Mutating a nanobody against Paenibacillus RNA 2'-phosphotransferase

The target was RNA 2'-phosphotransferase from Paenibacillus, possibly a single domain of it: MDKKTELSLSKFISKVLRHEAKRFGLDQDEDNFVNLTQFIQVIRQEFTGSASIVDIQYLLTSSEKQGIKRFQIEGDKVRATYKHTWKKGKQLNDNFTNDEL

The starting nanobody, numbered sequentially like the target, was: QVQLVESGGGLVQAGGSLRLSCAASGSISSADLVGWYRQAPGKQRELVATIFGIGFPTYADSVKGRFTISRDNAKNTVYLQMNSLKPEDTAVYYCRHTSFSGPPAEDYWGQGTQVTVSS

A model of the two together, with the target as the first chain:
Amino acid sequence: MDKKTELSLSKFISKVLRHEAKRFGLDQDEDNFVNLTQFIQVIRQEFTGSASIVDIQYLLTSSEKQGIKRFQIEGDKVRATYKHTWKKGKQLNDNFTNDEL
Amino acid sequence: QVQLVESGGGLVQAGGSLRLSCAASGSISSADLVGWYRQAPGKQRELVATIFGIGFPTYADSVKGRFTISRDNAKNTVYLQMNSLKPEDTAVYYCRHTSFSGPPAEDYWGQGTQVTVSS
């Protein structure tokens, strides 16, 4: 995977998990996890670049910022590593943008 | 089509070990999501361990440190090494393989292998 595609895919993964899960039909649980299989299908359907399942897997397991993993996989679920600080119909500013990775 | 066959179950004393195998026939990708699930009588099926691709295992809290999932792509086989077995581990163990070859993703399940841990 070339660097341009890697960066674009990484940003798309992050955008979906952090900000746009509902837009793509992904249901987040109370800990912000979405189903890993459904998430992978969304990326493969919606990402405009060329990305294999191996590329997605690499980014989900290896992507870091400042030594911190940007994504967390548990069993069949995945999330971004920061806390959501907003609720539907309301946006809380206290922790909204901190530690976005 | 993919067929999954679990093996390696049996009767073992508490504290013992078993190694389960999930052999796949047909075309499968090494990048698929593979999991072990278990179901005890009267209980819901629960996730035990997963491996995503070749090197990212995850485990249920109840089995961490005791169970190890691994994958041998040359043999199209995924293993569950179960050490320090407890009576609470008694269940039918199922292998699940999720293929991402197309939308929707396709799930394949084995028929299960019985693990019985006696005190």
């Amino acid at each position: 995977m070339d660097k341009k595609t890697e960066l674009s895919l990484s940003k798309f993964i992050s955008k979906v998990l952090r900000h746009e899960a509902k837009r793509f039909g992904l249901d987040q649980d109370e800990d912000n996890f979405v189903n890993l299989t459904q998430f992978i299908q969304v990326i493969r359907q919606e990402f405009t670049g060329s990305a294999s399942i191996v590329d997605i897997q690499y980014l989900l397991t290896s992507s870091e910022k400042q030594g911190i993993k940007r994504f967390q996989i548990e069993g069949d679920k995945v999330r971004a590593t920061y806390k959501h600080t907003w609720k539907k119909g309301k946006q809380l500013n206290d922790n909204f943008t901190n530690d976005e990775l | 089509q993919v067929q999954l066959v679990e093996s390696g179950g049996g009767l073992v004393q508490a504290g013992g070990s078993l190694r389960l195998s999930c052999a796949a026939s047909g075309s499968i990708s090494s990048a698929d999501l593979v999991g072990w699930y278990r179901q005890a009588p009267g209980k819901q099926r629960e996730l035990v361990a997963t491996i995503f691709g070749i090197g990212f295992p995850t485990y249920a809290d109840s089995v961490k440190g005791r169970f190890t999932i691994s994958r041998d792509n040359a043999k199209n086989t995924v293993y569950l090494q179960m050490n320090s077995l407890k009576p609470e581990d008694t269940a039918v163990y199922y292998c699940r393989h999720t293929s991402f070859s197309g939308p929707p993703a396709e799930d394949y399940w084995g028929q299960g292998t019985q693990v019985t841990v006696s005190s």

All structures and binding effects described here came from computation, not measurement.

The first step, T58I in the binder's CDR2, was predicted to bind worse than the starting design. Threonine had hydrogen-bonded to the backbone of target G75. Isoleucine lay against target I73 and G75 but had no hydroxyl to offer, and binder T50 also lost its hold on G75. This exposed loop backbone appeared to favor a polar partner at position 58.

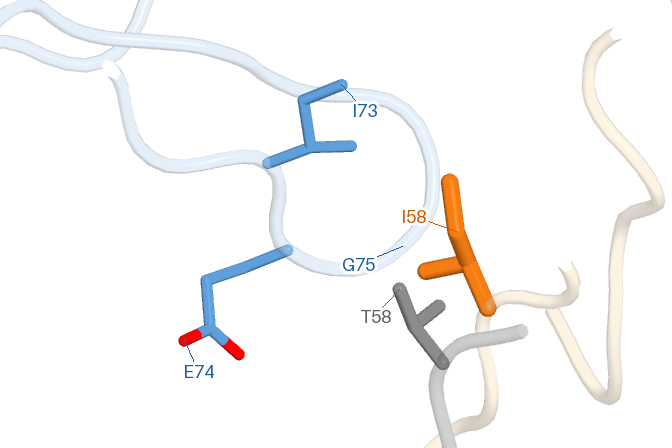
T58I near target I73, E74 and G75, with the old side chain in gray, the new one in orange and target residues in blue. In every panel, a dashed line is a polar contact in that particular model; the description keeps to bonds found in a majority of the models.

F100H, in CDR3, underperformed badly in silico. Phenylalanine had rested on the target's helical residues T37, I40 and I53, while its backbone hydrogen-bonded to R44. With histidine, the binder could not be placed reliably, suggesting that a smaller, polar ring was a poor match for this largely hydrophobic patch.

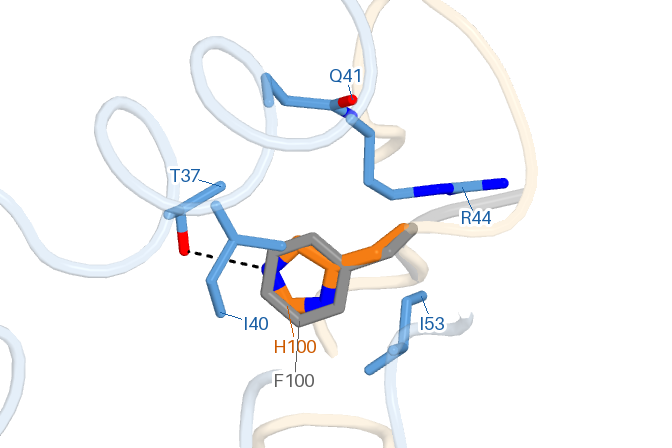
F100H with target T37, I40, Q41, R44 and I53.

G102L, also in CDR3, was predicted to be tolerated. Glycine had made no consistent contact, and leucine only grazed target R44. With little to choose between them, the starting design remained the incumbent.

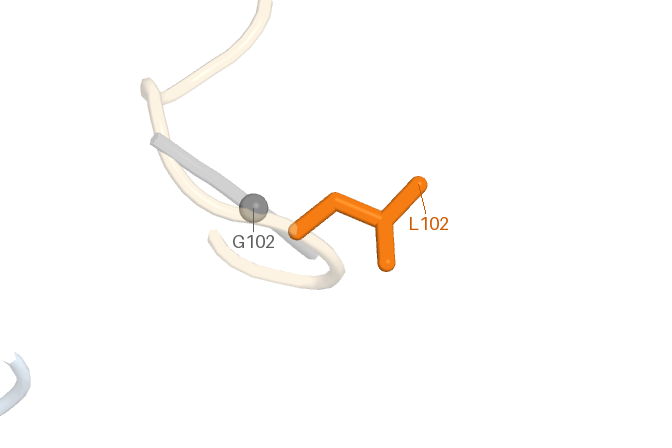
G102L, with no target residue close enough to be drawn.

Computed binding held steady with A105M in CDR3, which was not kept. The longer methionine retained alanine's contact with target Q41 and reached T37 too. Elsewhere, binder D32 replaced A31 against target I53, and binder Y37 replaced L33 against target D76, so the interface was rearranged to no net benefit.

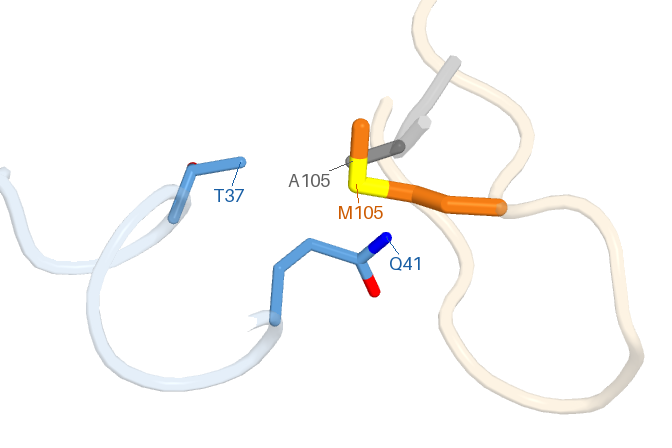
A105M beside target T37 and Q41.

L33K, in CDR1, was inferior by the score. Leucine had touched target L36 and D76. Lysine stayed against L36 and formed a salt bridge with D76, which also gained a hydrogen bond from binder Y37, but binder T50 let go of target G75. That loss, or the cost of stripping water from charged groups, may have outweighed the ion pair.

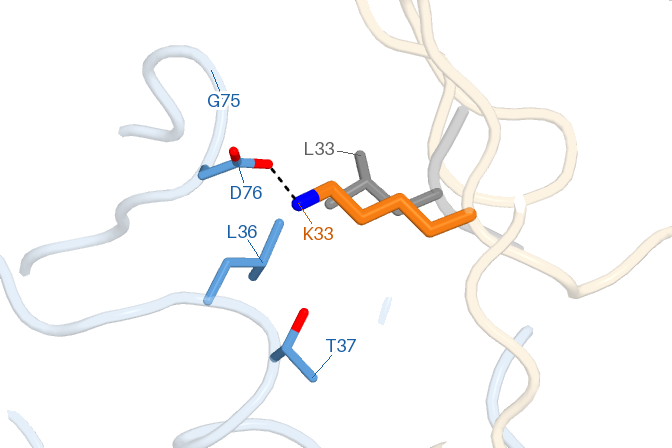
L33K with target L36, T37, G75 and D76.

P104G, in CDR3, was predicted to bind better and became the incumbent. Proline had only brushed target Q41, and glycine did little more with Q41 and R44. Nearby, however, the backbone of binder G102 gained a hydrogen bond to target R44, while binder L33 lost contact with target D76. Removing proline's rigid ring probably let the loop settle against the helix.

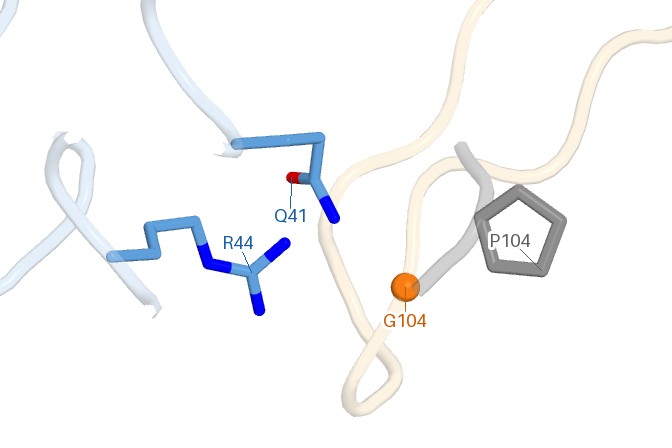
P104G near target Q41 and R44.

With T50I in CDR2, computed binding went down sharply. Isoleucine still touched target G75 but gave up threonine's hydrogen bond to its backbone. Binder T98 also left target T37, although binder F100 gained contact with R44. A branched, wholly nonpolar side chain seemed to offer this polar loop nothing in return for the missing bond.

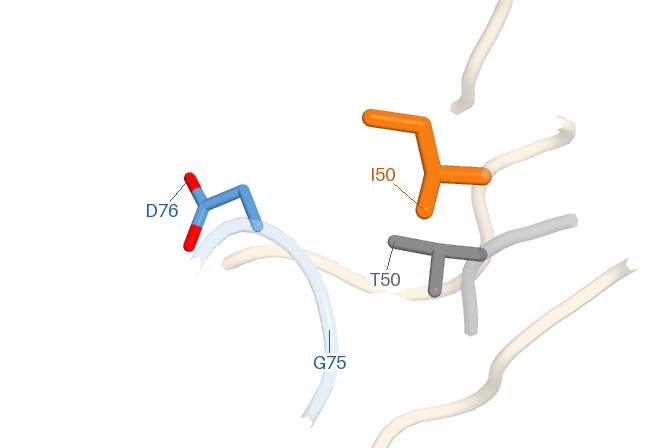
T50I beside target G75 and D76.

G104L was level with the incumbent by the score, so glycine stayed. Both residues merely skimmed target Q41 and R44. This suggested that the earlier gain came from removing proline rather than from any special property of glycine.

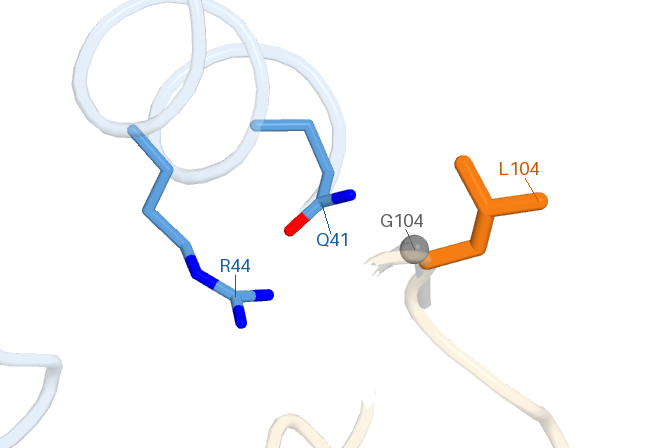
G104L near target Q41 and R44.

F100S was predicted to be severely damaging. As with histidine, no trustworthy binding arrangement emerged. Small, polar serine could hardly cover target T37, I40 and I53 as phenylalanine had, which strengthened the case for this residue as a hydrophobic anchor.

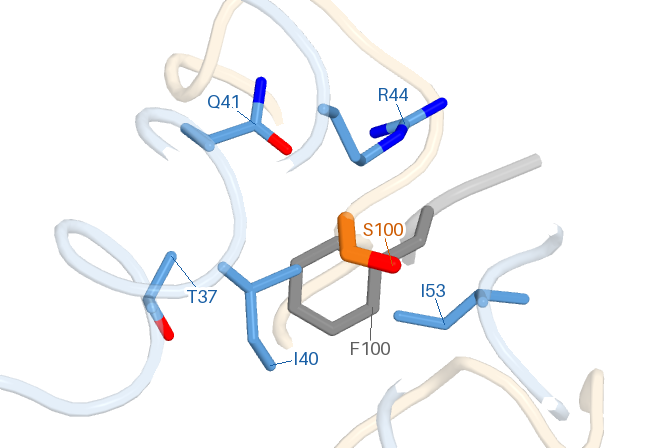
F100S laid onto the earlier design's pose, with target T37, I40, Q41, R44 and I53.

R96Y, at the base of CDR3, was predicted to bind far worse. Arginine and tyrosine each made only marginal contact with target D76. Binder T98 lost target T37, while binder F52 and F100 picked up contacts. These changes did not explain so large a drop, though arginine may have supported the loop or attracted the acidic D76.

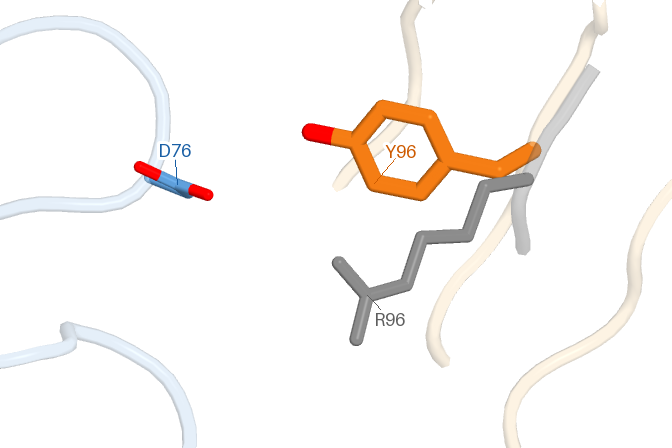
R96Y near target D76.

F52L, in CDR2, outperformed the incumbent in silico and replaced it. Phenylalanine had spanned target L36, I40, Q57 and I73, whereas leucine touched only Q57. In exchange, the backbones of binder G53 and I54 hydrogen-bonded to target Q57, and I54 also nestled against it. The smaller side chain apparently let the loop approach the glutamine's amide, a trade worth more than the ring's broad contact.

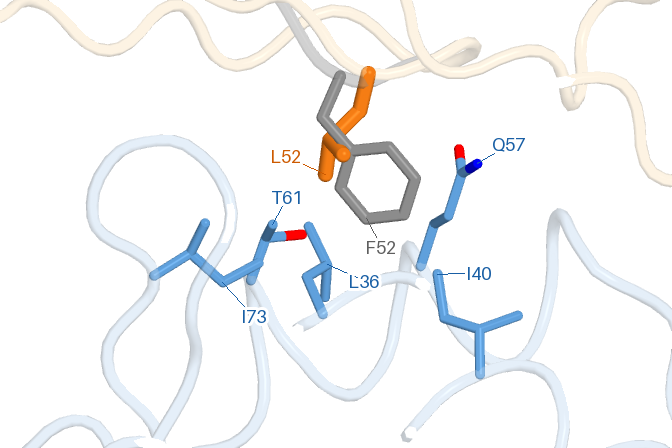
F52L with target L36, I40, Q57, T61 and I73.

L52Y sent computed binding steeply down. Tyrosine spread over target L36, I40, Q57, T61 and I73, and binder L33 and T58 gained contacts, but binder G53 and I54 lost their grip on Q57. This supported the idea that an aromatic ring here kept the CDR2 backbone from its partner.

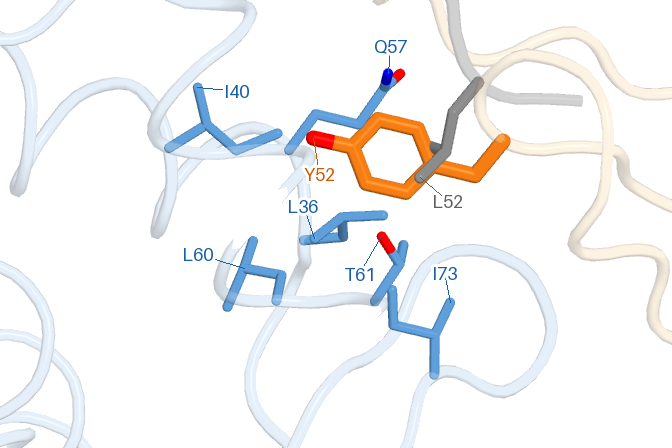
L52Y with target L36, I40, Q57, L60, T61 and I73.

F56H, in CDR2, was predicted to be tolerated but brought no gain, and phenylalanine stayed. Histidine kept the contact with target T61 and lost the one with I73, which therefore seemed dispensable.

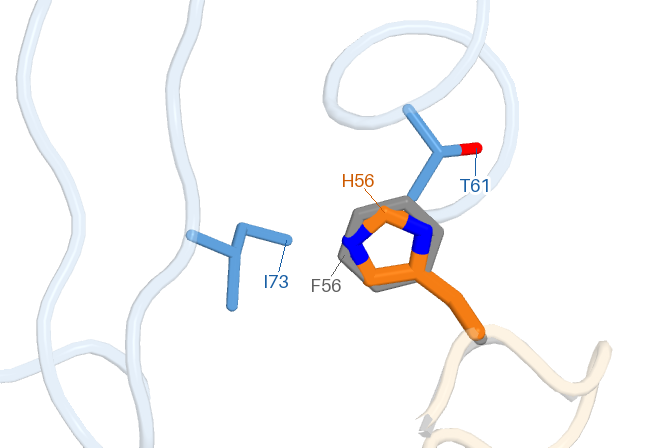
F56H beside target T61 and I73.

G102W was far inferior by the score. Glycine's backbone bond to target R44 vanished, and the binder shifted, with tryptophan lying on target K69, F71 and Q72. Binder L33, T50 and G53 lost their respective interactions with target L36, G75 and Q57. The bulky ring probably did not fit the original arrangement.

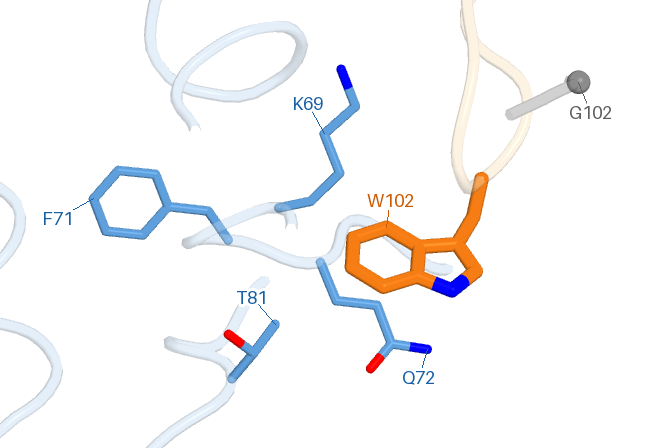
G102W with target K69, F71, Q72 and T81, the old binder laid onto the new pose.

F56V underperformed in silico. Like histidine, valine kept target T61 and lost I73, so the contacts alone did not explain the different outcomes. A flat ring may have covered this surface better than a short, branched side chain.

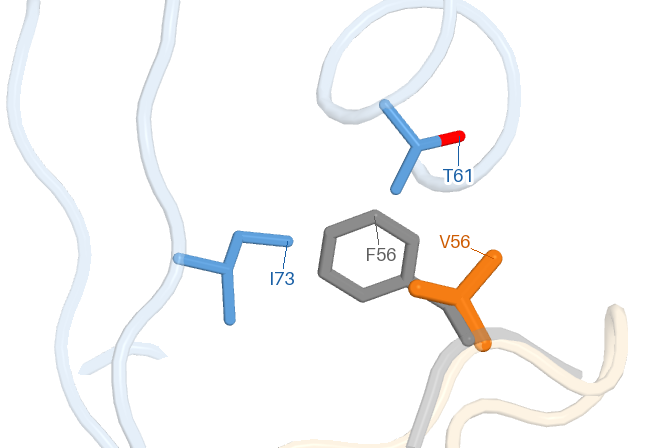
F56V beside target T61 and I73.

P103L, in CDR3, left computed binding about the same and was not adopted. Proline's backbone had hydrogen-bonded to target Q41, which leucine only grazed, and binder F100 lost its backbone bond to target R44. Why these losses cost so little was unclear.

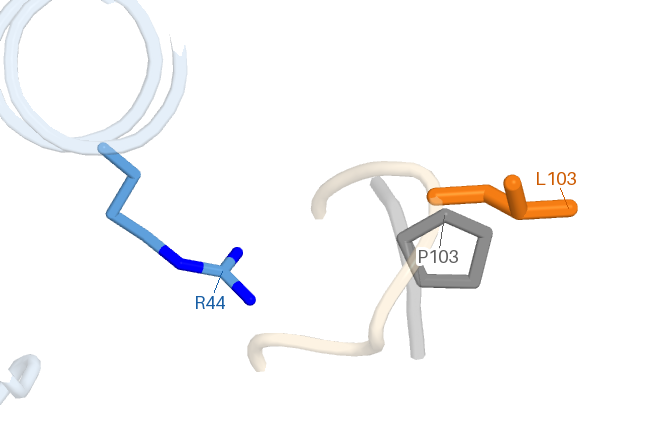
P103L near target R44.

G102L, now tried on the incumbent carrying F52L/P104G, was predicted to be highly damaging. Leucine leaned on target R44 in place of glycine's backbone hydrogen bond, and binder G53 lost its bond to target Q57. The same mutation had been neutral when G102 had no steady partner. Once the loop engaged R44, there was apparently little room for a large side chain.

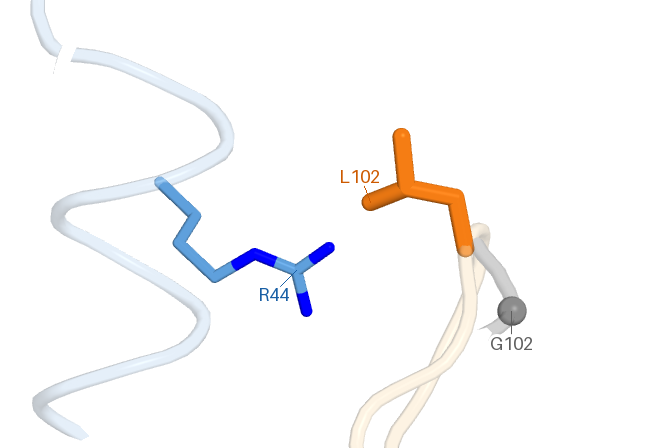
G102L beside target R44.

T50Y was predicted to be advantageous and became the incumbent. Tyrosine gave up threonine's hydrogen bond to target G75, as isoleucine had, but lay across both G75 and D76. That bond was therefore not essential. A broad, flat ring plausibly suited a loop whose backbone was left accessible by glycine, compensating where isoleucine could not.

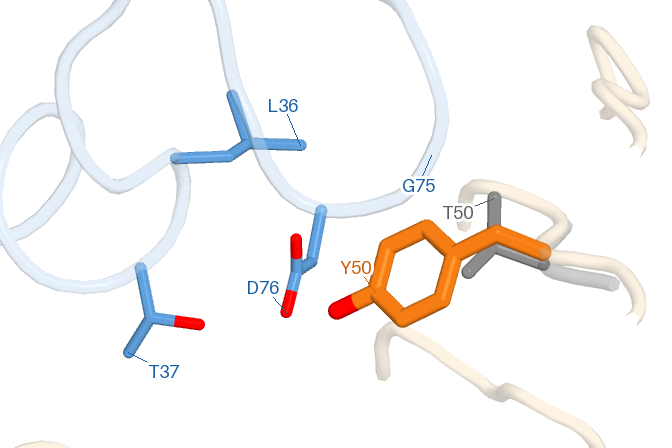
T50Y with target L36, T37, G75 and D76.

F100M was predicted to bind much worse. Methionine kept target I40, I53 and the backbone bond to R44, and reached Q41, but no longer pressed on T37 or R44. Binder P103 also lost its hydrogen bond to target Q41. Hydrophobicity alone seemed insufficient without phenylalanine's wide, rigid face.

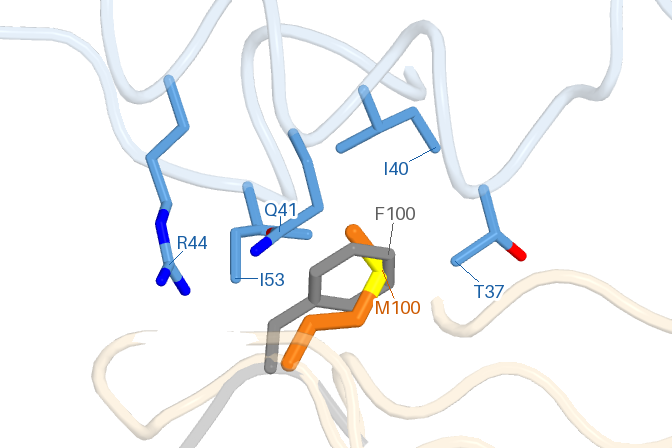
F100M with target T37, I40, Q41, R44 and I53.

The best design overall carried T50Y/F52L/P104G. It was predicted to bind far better than the start, with a confidently modelled interface, and its sequence was: QVQLVESGGGLVQAGGSLRLSCAASGSISSADLVGWYRQAPGKQRELVAYILGIGFPTYADSVKGRFTISRDNAKNTVYLQMNSLKPEDTAVYYCRHTSFSGPGAEDYWGQGTQVTVSS

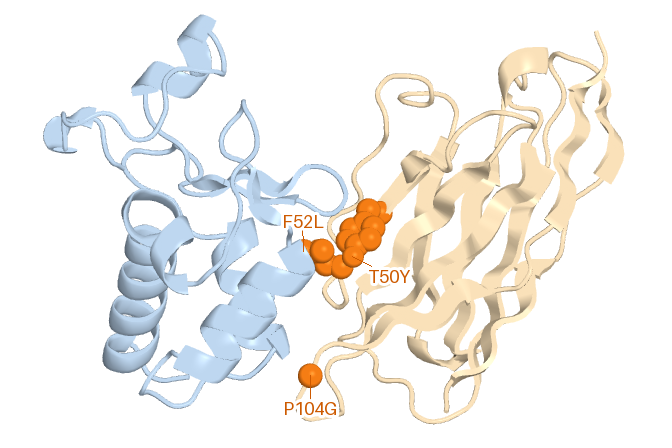
The final complex, with the target in pale blue, the binder in pale orange and side chains that differ from the start as orange spheres.

Against this target, the predictions favored a large, nonpolar aromatic anchor at binder position 100, covering target T37, I40, R44 and I53. Histidine, serine and methionine were all poor substitutes. Beyond the anchor, they favored a CDR3 backbone able to hydrogen-bond to target Q41 and R44, with glycine at binder position 102 and glycine or leucine rather than proline at 104. Arginine was preferred to tyrosine at binder position 96, despite its slight contact.

In CDR2, the predictions favored leucine over an aromatic at position 52, with binder G53 and I54 bonding to target Q57, and a ring at position 56 against target T61. The target's G75 and D76 loop was best met by tyrosine at binder position 50 and threonine at 58, with leucine rather than lysine at 33 beside target L36. The changes to avoid were isoleucine at binder positions 50 and 58, and bulk at 52 or 102 that added contact at the expense of backbone hydrogen bonds.